Researcher: Which surface does this nanobody cover on its target, a ribbon-helix-helix domain-containing protein from Azospirillum?

Modeller: A patch of helices and an adjoining loop, with hydrophobic side chains flanked by charged ones. All structures and outcomes here are computed predictions of the interface, not measurements.

Researcher: The target is: MQLERKSYAGASRLADLFSLVSGPILLERTLALTDGQARLSLETSVWEGLDEAARREGRPVAELCGELDASKPSEVDLSTAIRTFVLGYYRKAGSL

The starting nanobody, numbered sequentially rather than by an antibody scheme, is: QVQLVESGGRLVQTGGSLRLSCAASGDTSSSFNFGWFRQAPGKEREFVAAILRRFDATYYADSVAGRFTISRDNAKNTVALQMNSLKPEDTAIYYCAAWKVTRRGEKEYYWGQGTQVTVSS

Co-folded model of the target and the binder:
């Protein structure tokens, strides 16, 4: 989780700088869900938001995502459901 | 058991707005996820919008995103669908739905009777 605010230190950060110009970096994580494992590629900011939401709720990320997967409309894929959940979570927690 | 009654469907012109309402009754309405589905003549029922029990997370079909808004009023046990910028393609019977997830991970659905929305050119 950690380290967004690292200092820039030359060429070793070229991939990070390229991502800033070209769009967000997708990070792949594998989660153990209720009915099997899911491999998910999401923006680093989405993973950070999801990890923080899980921390606030006192639950593992995999458990939170499993609950979301089971409850979401079948027509909505899990990655979309997670992105939307993260955005909505911080809107309600911050502004309501 | 939950019972659902939709209202508000009517004829509107293209570009118009309409608000559908769904009254939920029964002692477990707070335990359910809610949504709206629609069915046009000769087509399968399709998902429109959902609001989940957990955190009131909302989801929309791509065809209505940005135009429709689902909301829930727990004090009145109602779920609403605000429909803006309506198009002829939105013409359908709109059904309120409630569902919960069984222990096996399956969705168990309850349906209202439907309310007709017609969008004229």
């Amino acid at each position: 989780m950690q380290l967004e605010r690292k200092s820039y230190a030359g060429a070793s950060r070229l991939a990070d700088l390229f991502s800033l110009v070209s769009g967000p970096i997708l990070l792949e994580r594998t989660l153990a869900l209720t009915d099997g494992q899911a491999r998910l590629s999401l923006e680093t900011s989405v993973w950070e938001g999801l990890d923080e939401a899980a921390r606030r709720e006192g639950r593992p990320v995999a458990e939170l995502c499993g609950e979301l997967d089971a409850s979401k409309p079948s027509e909505v894929d899990l990655s979309t459901a997670i992105r939307t959940f993260v955005l909505g979570y911080y809107r309600k927690a911050g502004s309501l | 058991q939950v019972q659902l009654v939709e209202s508000g469907g009517r004829l509107v012109q293209t570009g118009g707005s309409l608000r559908l309402s769904c009254a939920a009754s029964g002692d477990t309405s707070s335990s359910f996820n809610f949504g709206w589905f629609r069915q046009a003549p000769g087509k399968e029922r399709e998902f429109v919008a959902a609001i989940l029990r957990r955190f009131d997370a909302t989801y929309y079909a791509d065809s209505v995103a940005g135009r429709f808004t689902i909301s829930r009023d727990n004090a009145k046990n109602t779920v609403a669908l605000q429909m803006n910028s309506l198009k002829p393609e939105d013409t359908a019977i709109y059904y309120c739905a409630a569902w919960k997830v069984t222990r096996r991970g399956e969705k168990e659905y309850y349906w209202g009777q439907g309310t007709q929305v017609t969008v004229s050119s």

The first mutant is N33L, F55L and V101F. In the binder's CDR1, Asn33 grazes target Ser71. In CDR2, Phe55 meets target Glu57, Phe85 and Tyr89, and in CDR3, Val101 meets target Ala70 and Ser71. Are these mutations tolerated?

Modeller: No, predicted affinity falls sharply. No reliable pose emerges, so the cause is unclear.

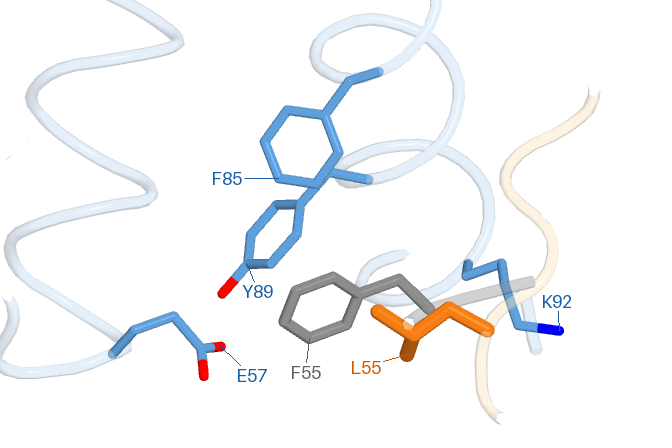
F55L on the earlier pose near target Glu57, Phe85 and Tyr89, with the old side chain gray, the new orange and target residues blue. Dashes in these pictures mark polar contacts in a single prediction; a bond that most other predictions lack is treated as absent in the text.

Researcher: Does Y59S with V101K bind more tightly? CDR2's Tyr59 rests on target Pro73, Val76, Ala81 and Thr84 and hydrogen-bonds to Ala81's backbone; Val101 meets target Ala70 and Ser71.

Modeller: No, it is predicted to bind far less tightly. The pose is uncertain, but serine probably leaves that largely nonpolar patch uncovered.

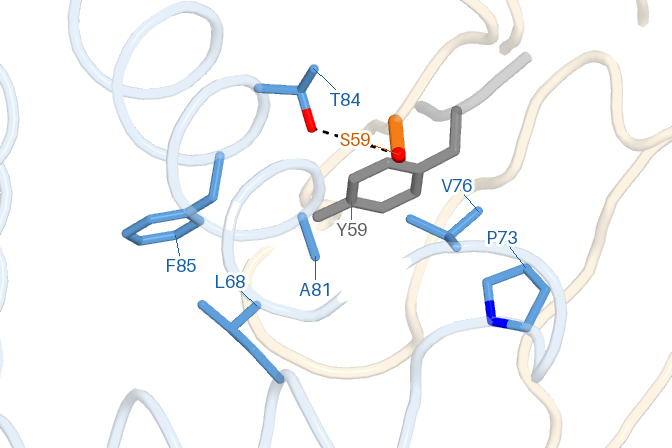
Y59S beside target Pro73, Val76, Ala81 and Thr84.

Researcher: Assess whether F55W with K107Y damages binding. Phe55 lies against target Phe85, and CDR3's Lys107 hydrogen-bonds to the target backbone at Ala70 and Lys72.

Modeller: It does; predicted binding suffers badly, with no dependable pose. Tryptophan may be too bulky, or tyrosine a poor substitute for lysine's flexible donor.

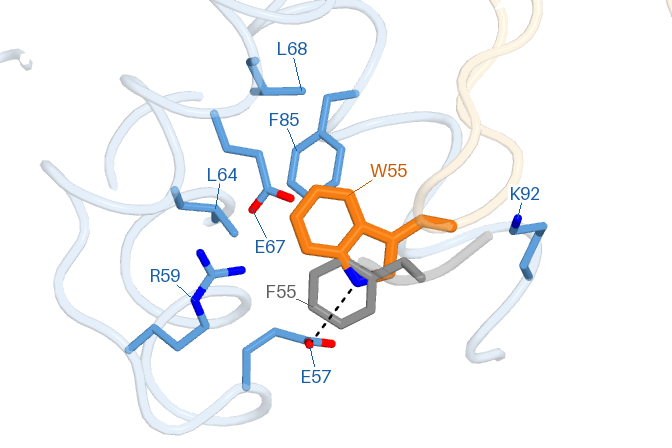
F55W near target Leu64, Leu68 and Phe85.

Researcher: Are R54H, W99N and V101H an improvement? CDR2's Arg54 forms salt bridges with target Glu57 and Glu67, CDR3's Trp99 hydrogen-bonds to target Ser71's backbone, and Val101 touches target Ala70.

Modeller: No, a large predicted step backward, without a settled pose. Histidine, shorter and mostly neutral, may not sustain arginine's salt bridges.

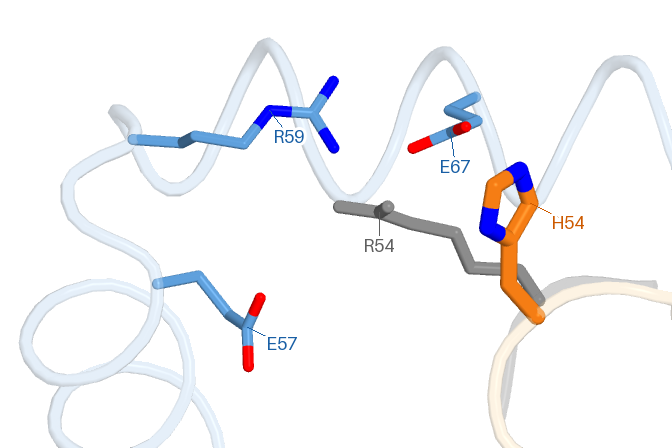
R54H on the earlier pose near target Glu57, Arg59 and Glu67.

Researcher: Do A57V, E106G and K107R damage the interface? Binder Ala57 in CDR2 and Glu106 in CDR3 lack steady contacts; Lys107 bonds to the target backbone.

Modeller: No, they are predicted to benefit binding, and this becomes the working design. Val57 reaches target Thr84, Arg107 keeps the backbone bonds, and Gly106 makes no steady contact. The pose shifts: binder Phe55 trades target Tyr89 for Glu67 and Leu68, and Arg54 releases target Glu57. Added packing may help, though no mutation is isolated.

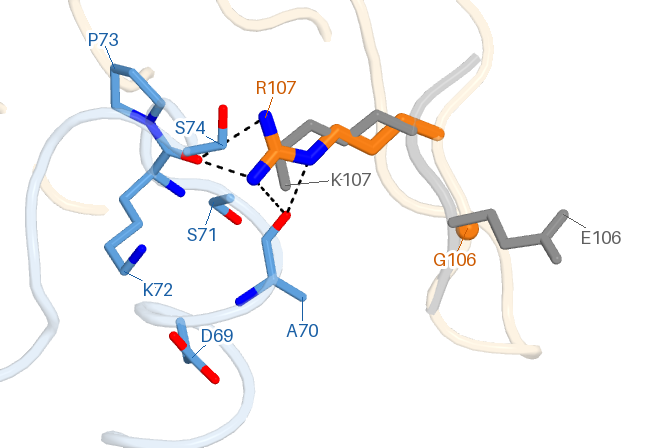
K107R and E106G near target Ala70 and Lys72, with the old binder laid onto the new pose.

Researcher: Is R54K with F55L and T102I better or worse? Arg54 pairs with target Glu67, near the like-charged Arg59. Phe55 touches target Leu64, Glu67, Leu68, Ser71 and Phe85. CDR3's Thr102 has no steady partner.

Modeller: Neither; predicted binding is about the same, so the working design stays. Lys54 keeps the salt bridge, Leu55 covers target Glu67, Leu68 and Phe85, and Ile102 finds no partner.

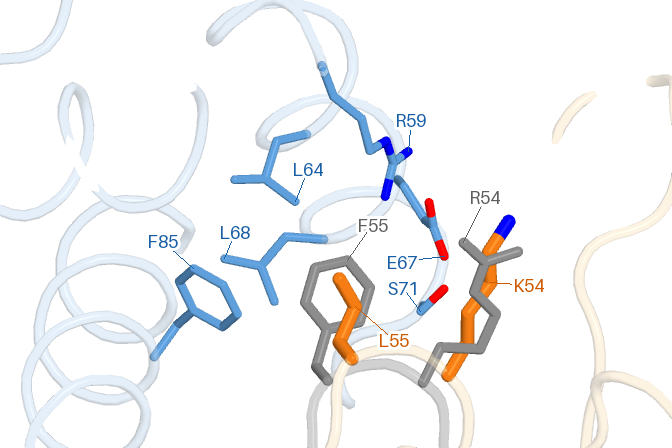
F55L and R54K near target Arg59, Glu67, Leu68 and Phe85.

Researcher: Are F55L and T102I alone tolerated, replacing that same packed ring and unengaged threonine?

Modeller: Yes, and predicted affinity even improves, making this the working design. Leu55 again covers target Glu67, Leu68 and Phe85, and binder Val57 now reaches Phe85 too. Leucine may fit more neatly, though Ile102 could contribute indirectly. The previous mutant differs only by R54K, so arginine seems preferable there.

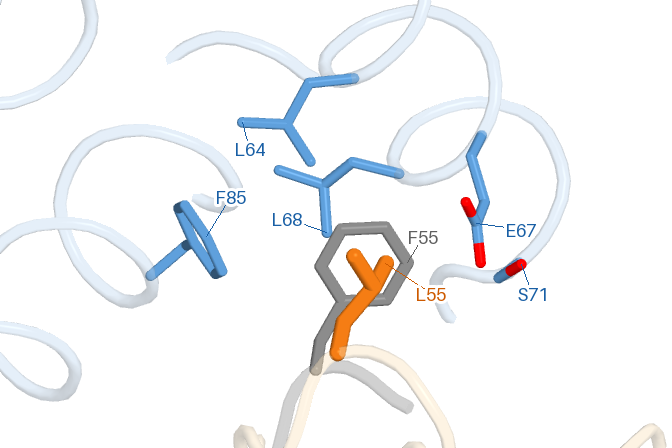
F55L beside target Glu67, Leu68 and Phe85.

Researcher: Does S29F with F32Y and K100R bind more tightly? None of the original residues, in CDR1 and CDR3, steadily touches the target.

Modeller: No, far less tightly in the prediction. Their replacements make no steady contact either, yet binder Leu55 loses target Glu67 and Leu68, and Asp56 stops packing against target Lys92. The effect looks indirect.

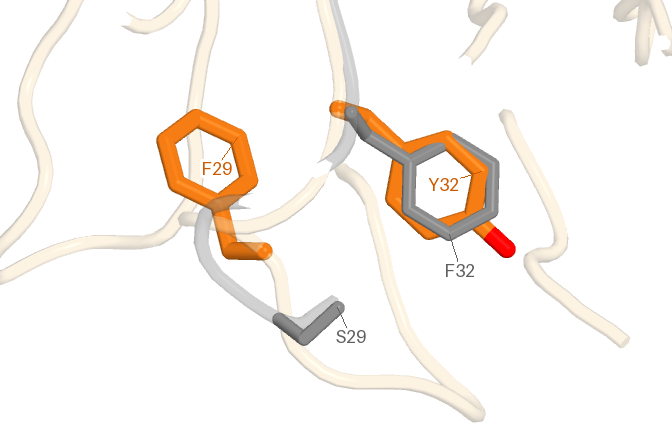
S29F and F32Y, with the old binder laid onto the new pose and no target residue close enough to draw.

Researcher: Assess L52E, L55P and V57I, all in CDR2. Leu52 touches target Ser71, Leu55 covers target Leu68 and Phe85, and Val57 meets target Thr84 and Phe85.

Modeller: Predicted binding suffers severely, and no trustworthy pose remains. Glutamate may resist burial, and proline may distort the loop.

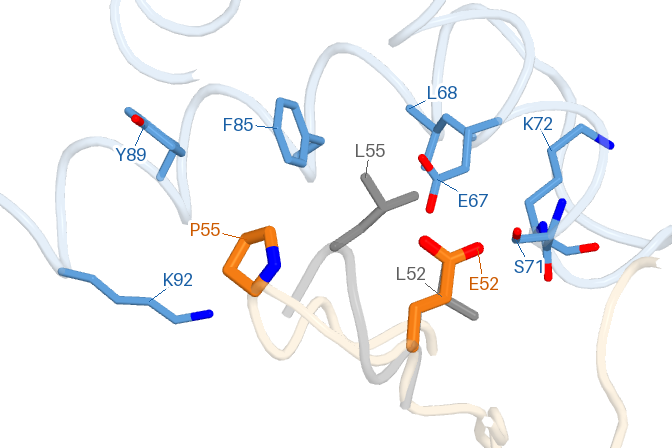
L52E and L55P on the earlier pose near target Leu68, Ser71 and Phe85.

Researcher: Are T28V and T58V an improvement? CDR1's Thr28 has no steady contact, and CDR2's Thr58 brushes target Thr84.

Modeller: No, they are predicted to be roughly equal, and are not kept. The contacts are unchanged, suggesting neither hydroxyl matters much.

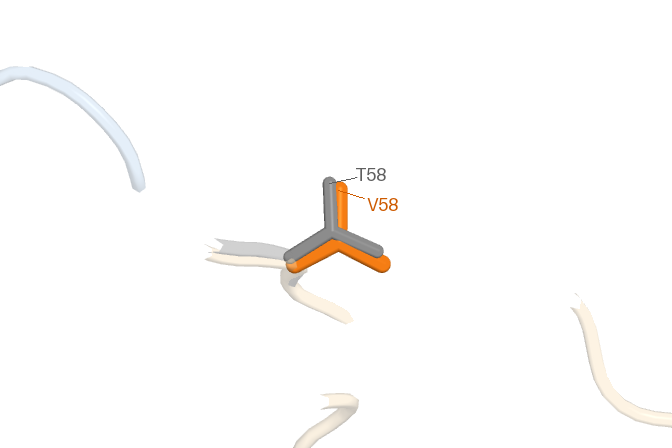
T58V, with no target residue close enough to draw.

Researcher: Does T28V with S29F damage the interface? Neither original residue steadily engages the target.

Modeller: Yes, predicted binding suffers greatly. Neither replacement engages it either, and binder Trp99 gains target Pro73, so contacts don't explain the loss. T28V seemed harmless before, which points to S29F.

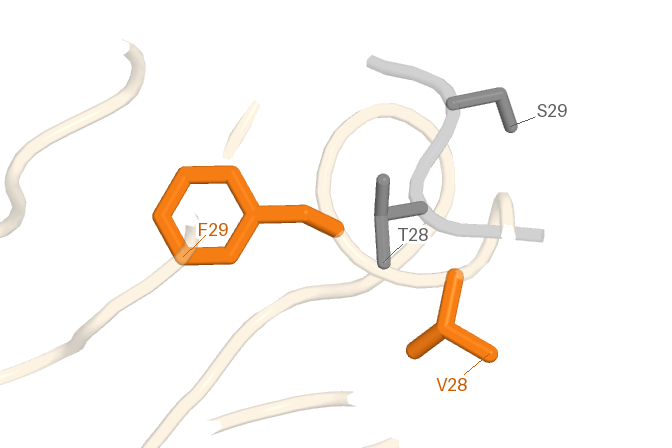
T28V and S29F, with no target residue close enough to draw.

Researcher: Is S29F with L55F better or worse? Ser29 is unengaged, while Leu55 covers target Glu67, Leu68 and Phe85.

Modeller: Much worse, by prediction. Phe55 turns back toward target Glu57 and Tyr89 and makes a backbone hydrogen bond with target Lys92, while binder Asp56 loses its own backbone bond and packing there. Phe29 stays unengaged. Either mutation could be responsible.

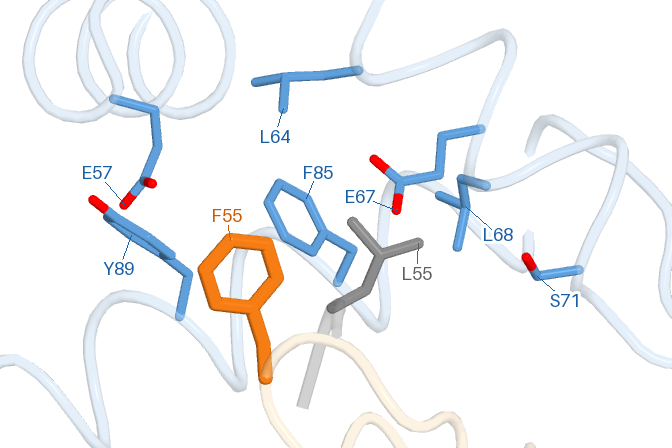
L55F near target Glu57, Leu68, Phe85 and Tyr89.

Researcher: Are L52E and W99T tolerated? Leu52 rests on target Ser71, and Trp99 bonds to that serine's backbone.

Modeller: No, predicted affinity drops steeply, with no credible pose. Both hydrophobic groups around that serine are gone, which may undo the fit.

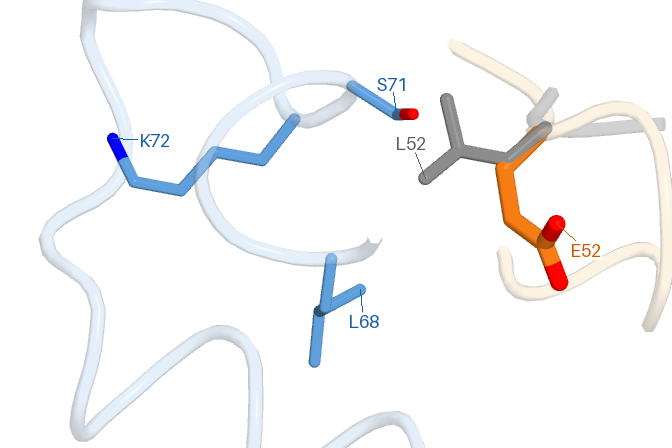
L52E on the earlier pose beside target Leu68, Ser71 and Lys72.

Researcher: Does D56N with Y59L bind more tightly? CDR2's Asp56 holds target Lys92 through a salt bridge, packing and a backbone hydrogen bond. Tyr59 covers the target's Val76 patch.

Modeller: No, about as tightly in the prediction, so it is not carried forward. Asn56 still packs and hydrogen-bonds with target Lys92. Leu59 covers target Lys72, Val76, Ala81 and Thr84 without tyrosine's hydrogen bond. Neither the charge nor the ring appears essential.

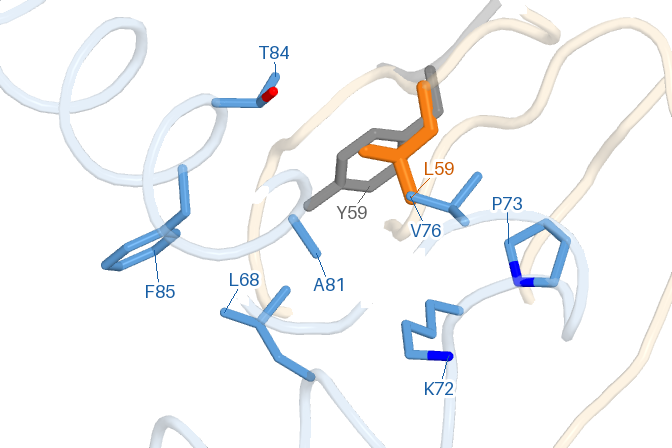
Y59L beside target Lys72, Val76, Ala81 and Thr84.

Researcher: Assess L52F, D56G and V101I. The original residues touch target Ser71, Lys92 and Ala70, respectively.

Modeller: Predicted binding suffers heavily, and the pose is unresolved. Phenylalanine may crowd the target helix, while glycine offers no side chain to the lysine.

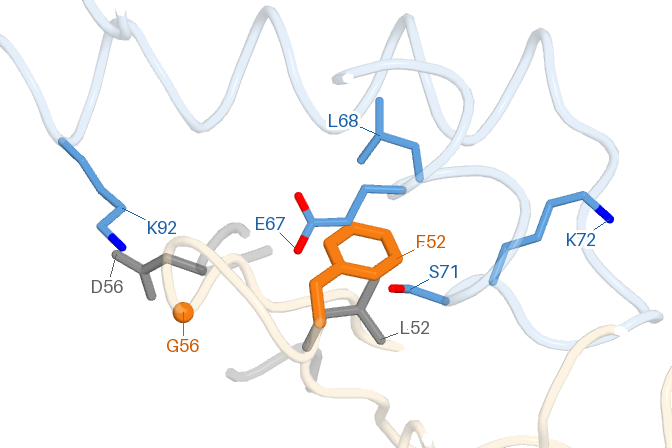
L52F and D56G near target Leu68, Ser71 and Lys92.

Researcher: Are L55F and V57I an improvement? Leu55 and Val57 share target Phe85, and Val57 also meets target Thr84.

Modeller: No, a big predicted step backward. Ile57 keeps valine's contacts, but Phe55 again swings toward target Glu57 and Tyr89, and binder Asp56 loses its backbone bond and packing with target Lys92. That repetition suggests the ring unsettles this arrangement.

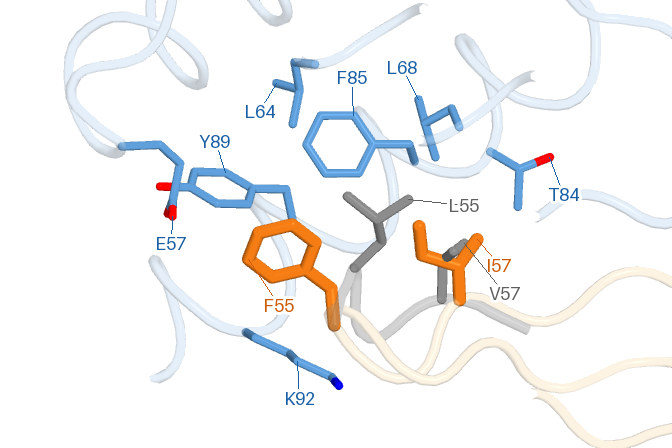
L55F and V57I near target Glu57, Thr84, Phe85 and Tyr89.

Researcher: Do Y59E and R104K damage the interface? Tyr59 covers target Pro73 and Val76; CDR3's Arg104 only skims target Asp35.

Modeller: Yes, predicted binding suffers greatly, leaving no reliable pose. A charge on the nonpolar patch is the likelier cause.

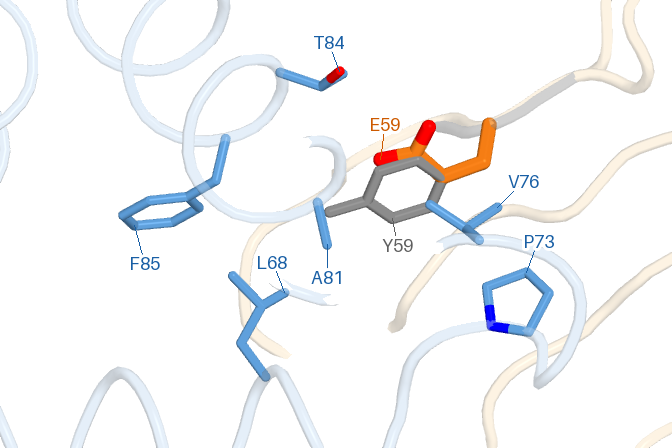
Y59E on the earlier pose near target Pro73, Val76 and Ala81.

Researcher: Is D56L with Y59S and V101T better or worse? Asp56 holds target Lys92, Tyr59 covers that same patch, and Val101 touches target Ala70.

Modeller: Far worse; predicted binding drops and no clear pose forms. Leucine's side chain cannot hydrogen-bond to the lysine, and serine probably covers too little.

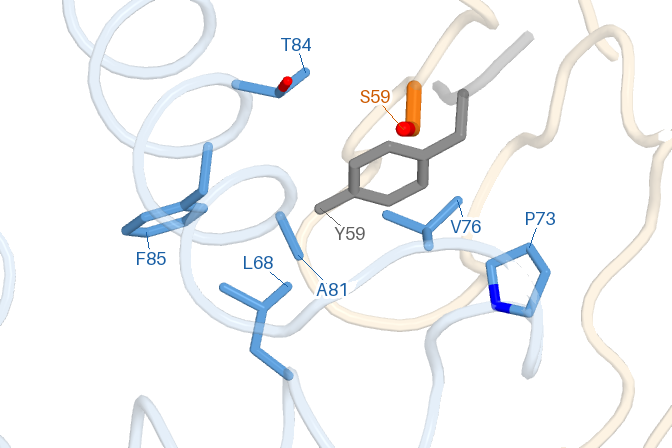
Y59S near target Val76, Ala81 and Thr84.

Researcher: Are A50F, L52Q and V101W tolerated? CDR2's Ala50 touches target Pro73, Leu52 target Ser71, and Val101 target Ala70.

Modeller: No, predicted affinity is greatly reduced. Phe50 adds target Lys72 and Trp101 keeps target Ala70, but Gln52 only grazes the helix. Despite gains around the target loop, binder Leu55 loses target Glu67 and Leu68, and Asp56 loses packing with target Lys92. The extra bulk may lever CDR2 away.

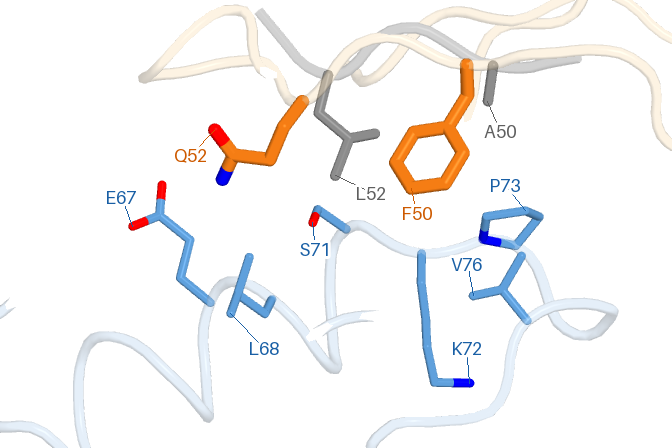
A50F and L52Q near target Ser71, Lys72 and Pro73.

Researcher: Which design is best overall, and what does this target want?

Modeller: The best carries F55L, A57V, T102I, E106G and K107R. It is predicted to bind far better than the start, with moderate confidence in its interface: QVQLVESGGRLVQTGGSLRLSCAASGDTSSSFNFGWFRQAPGKEREFVAAILRRLDVTYYADSVAGRFTISRDNAKNTVALQMNSLKPEDTAIYYCAAWKVIRRGGREYYWGQGTQVTVSS

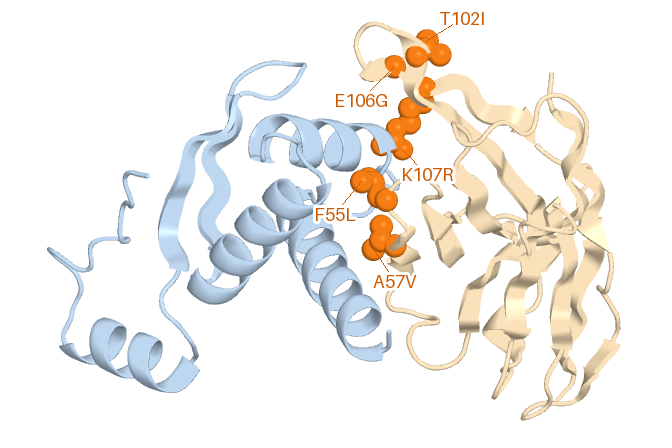
The final complex, with the target pale blue, the binder pale orange and changed side chains as orange spheres.

The predictions favor compact hydrophobic residues in CDR2: Leu55 and Val57 around target Leu68, Thr84 and Phe85, and Leu52 against target Ser71. Binder position 59 suits tyrosine, or apparently leucine, over the target's Val76 patch, while framework Phe47 and small Ala50 cover target Pro73.

At the edges, they favor binder Arg54 facing target Glu67, and aspartate or asparagine at 56 facing target Lys92. In CDR3, Trp99 and Arg107 hydrogen-bond to the target backbone, with Val101 against target Ala70.

They disfavor phenylalanine at binder position 29, returning a ring to 55, and small polar or acidic residues at 59. Every mutant altering 52, 99 or 101 also fares poorly, though always with other mutations present, so those warnings remain inferences.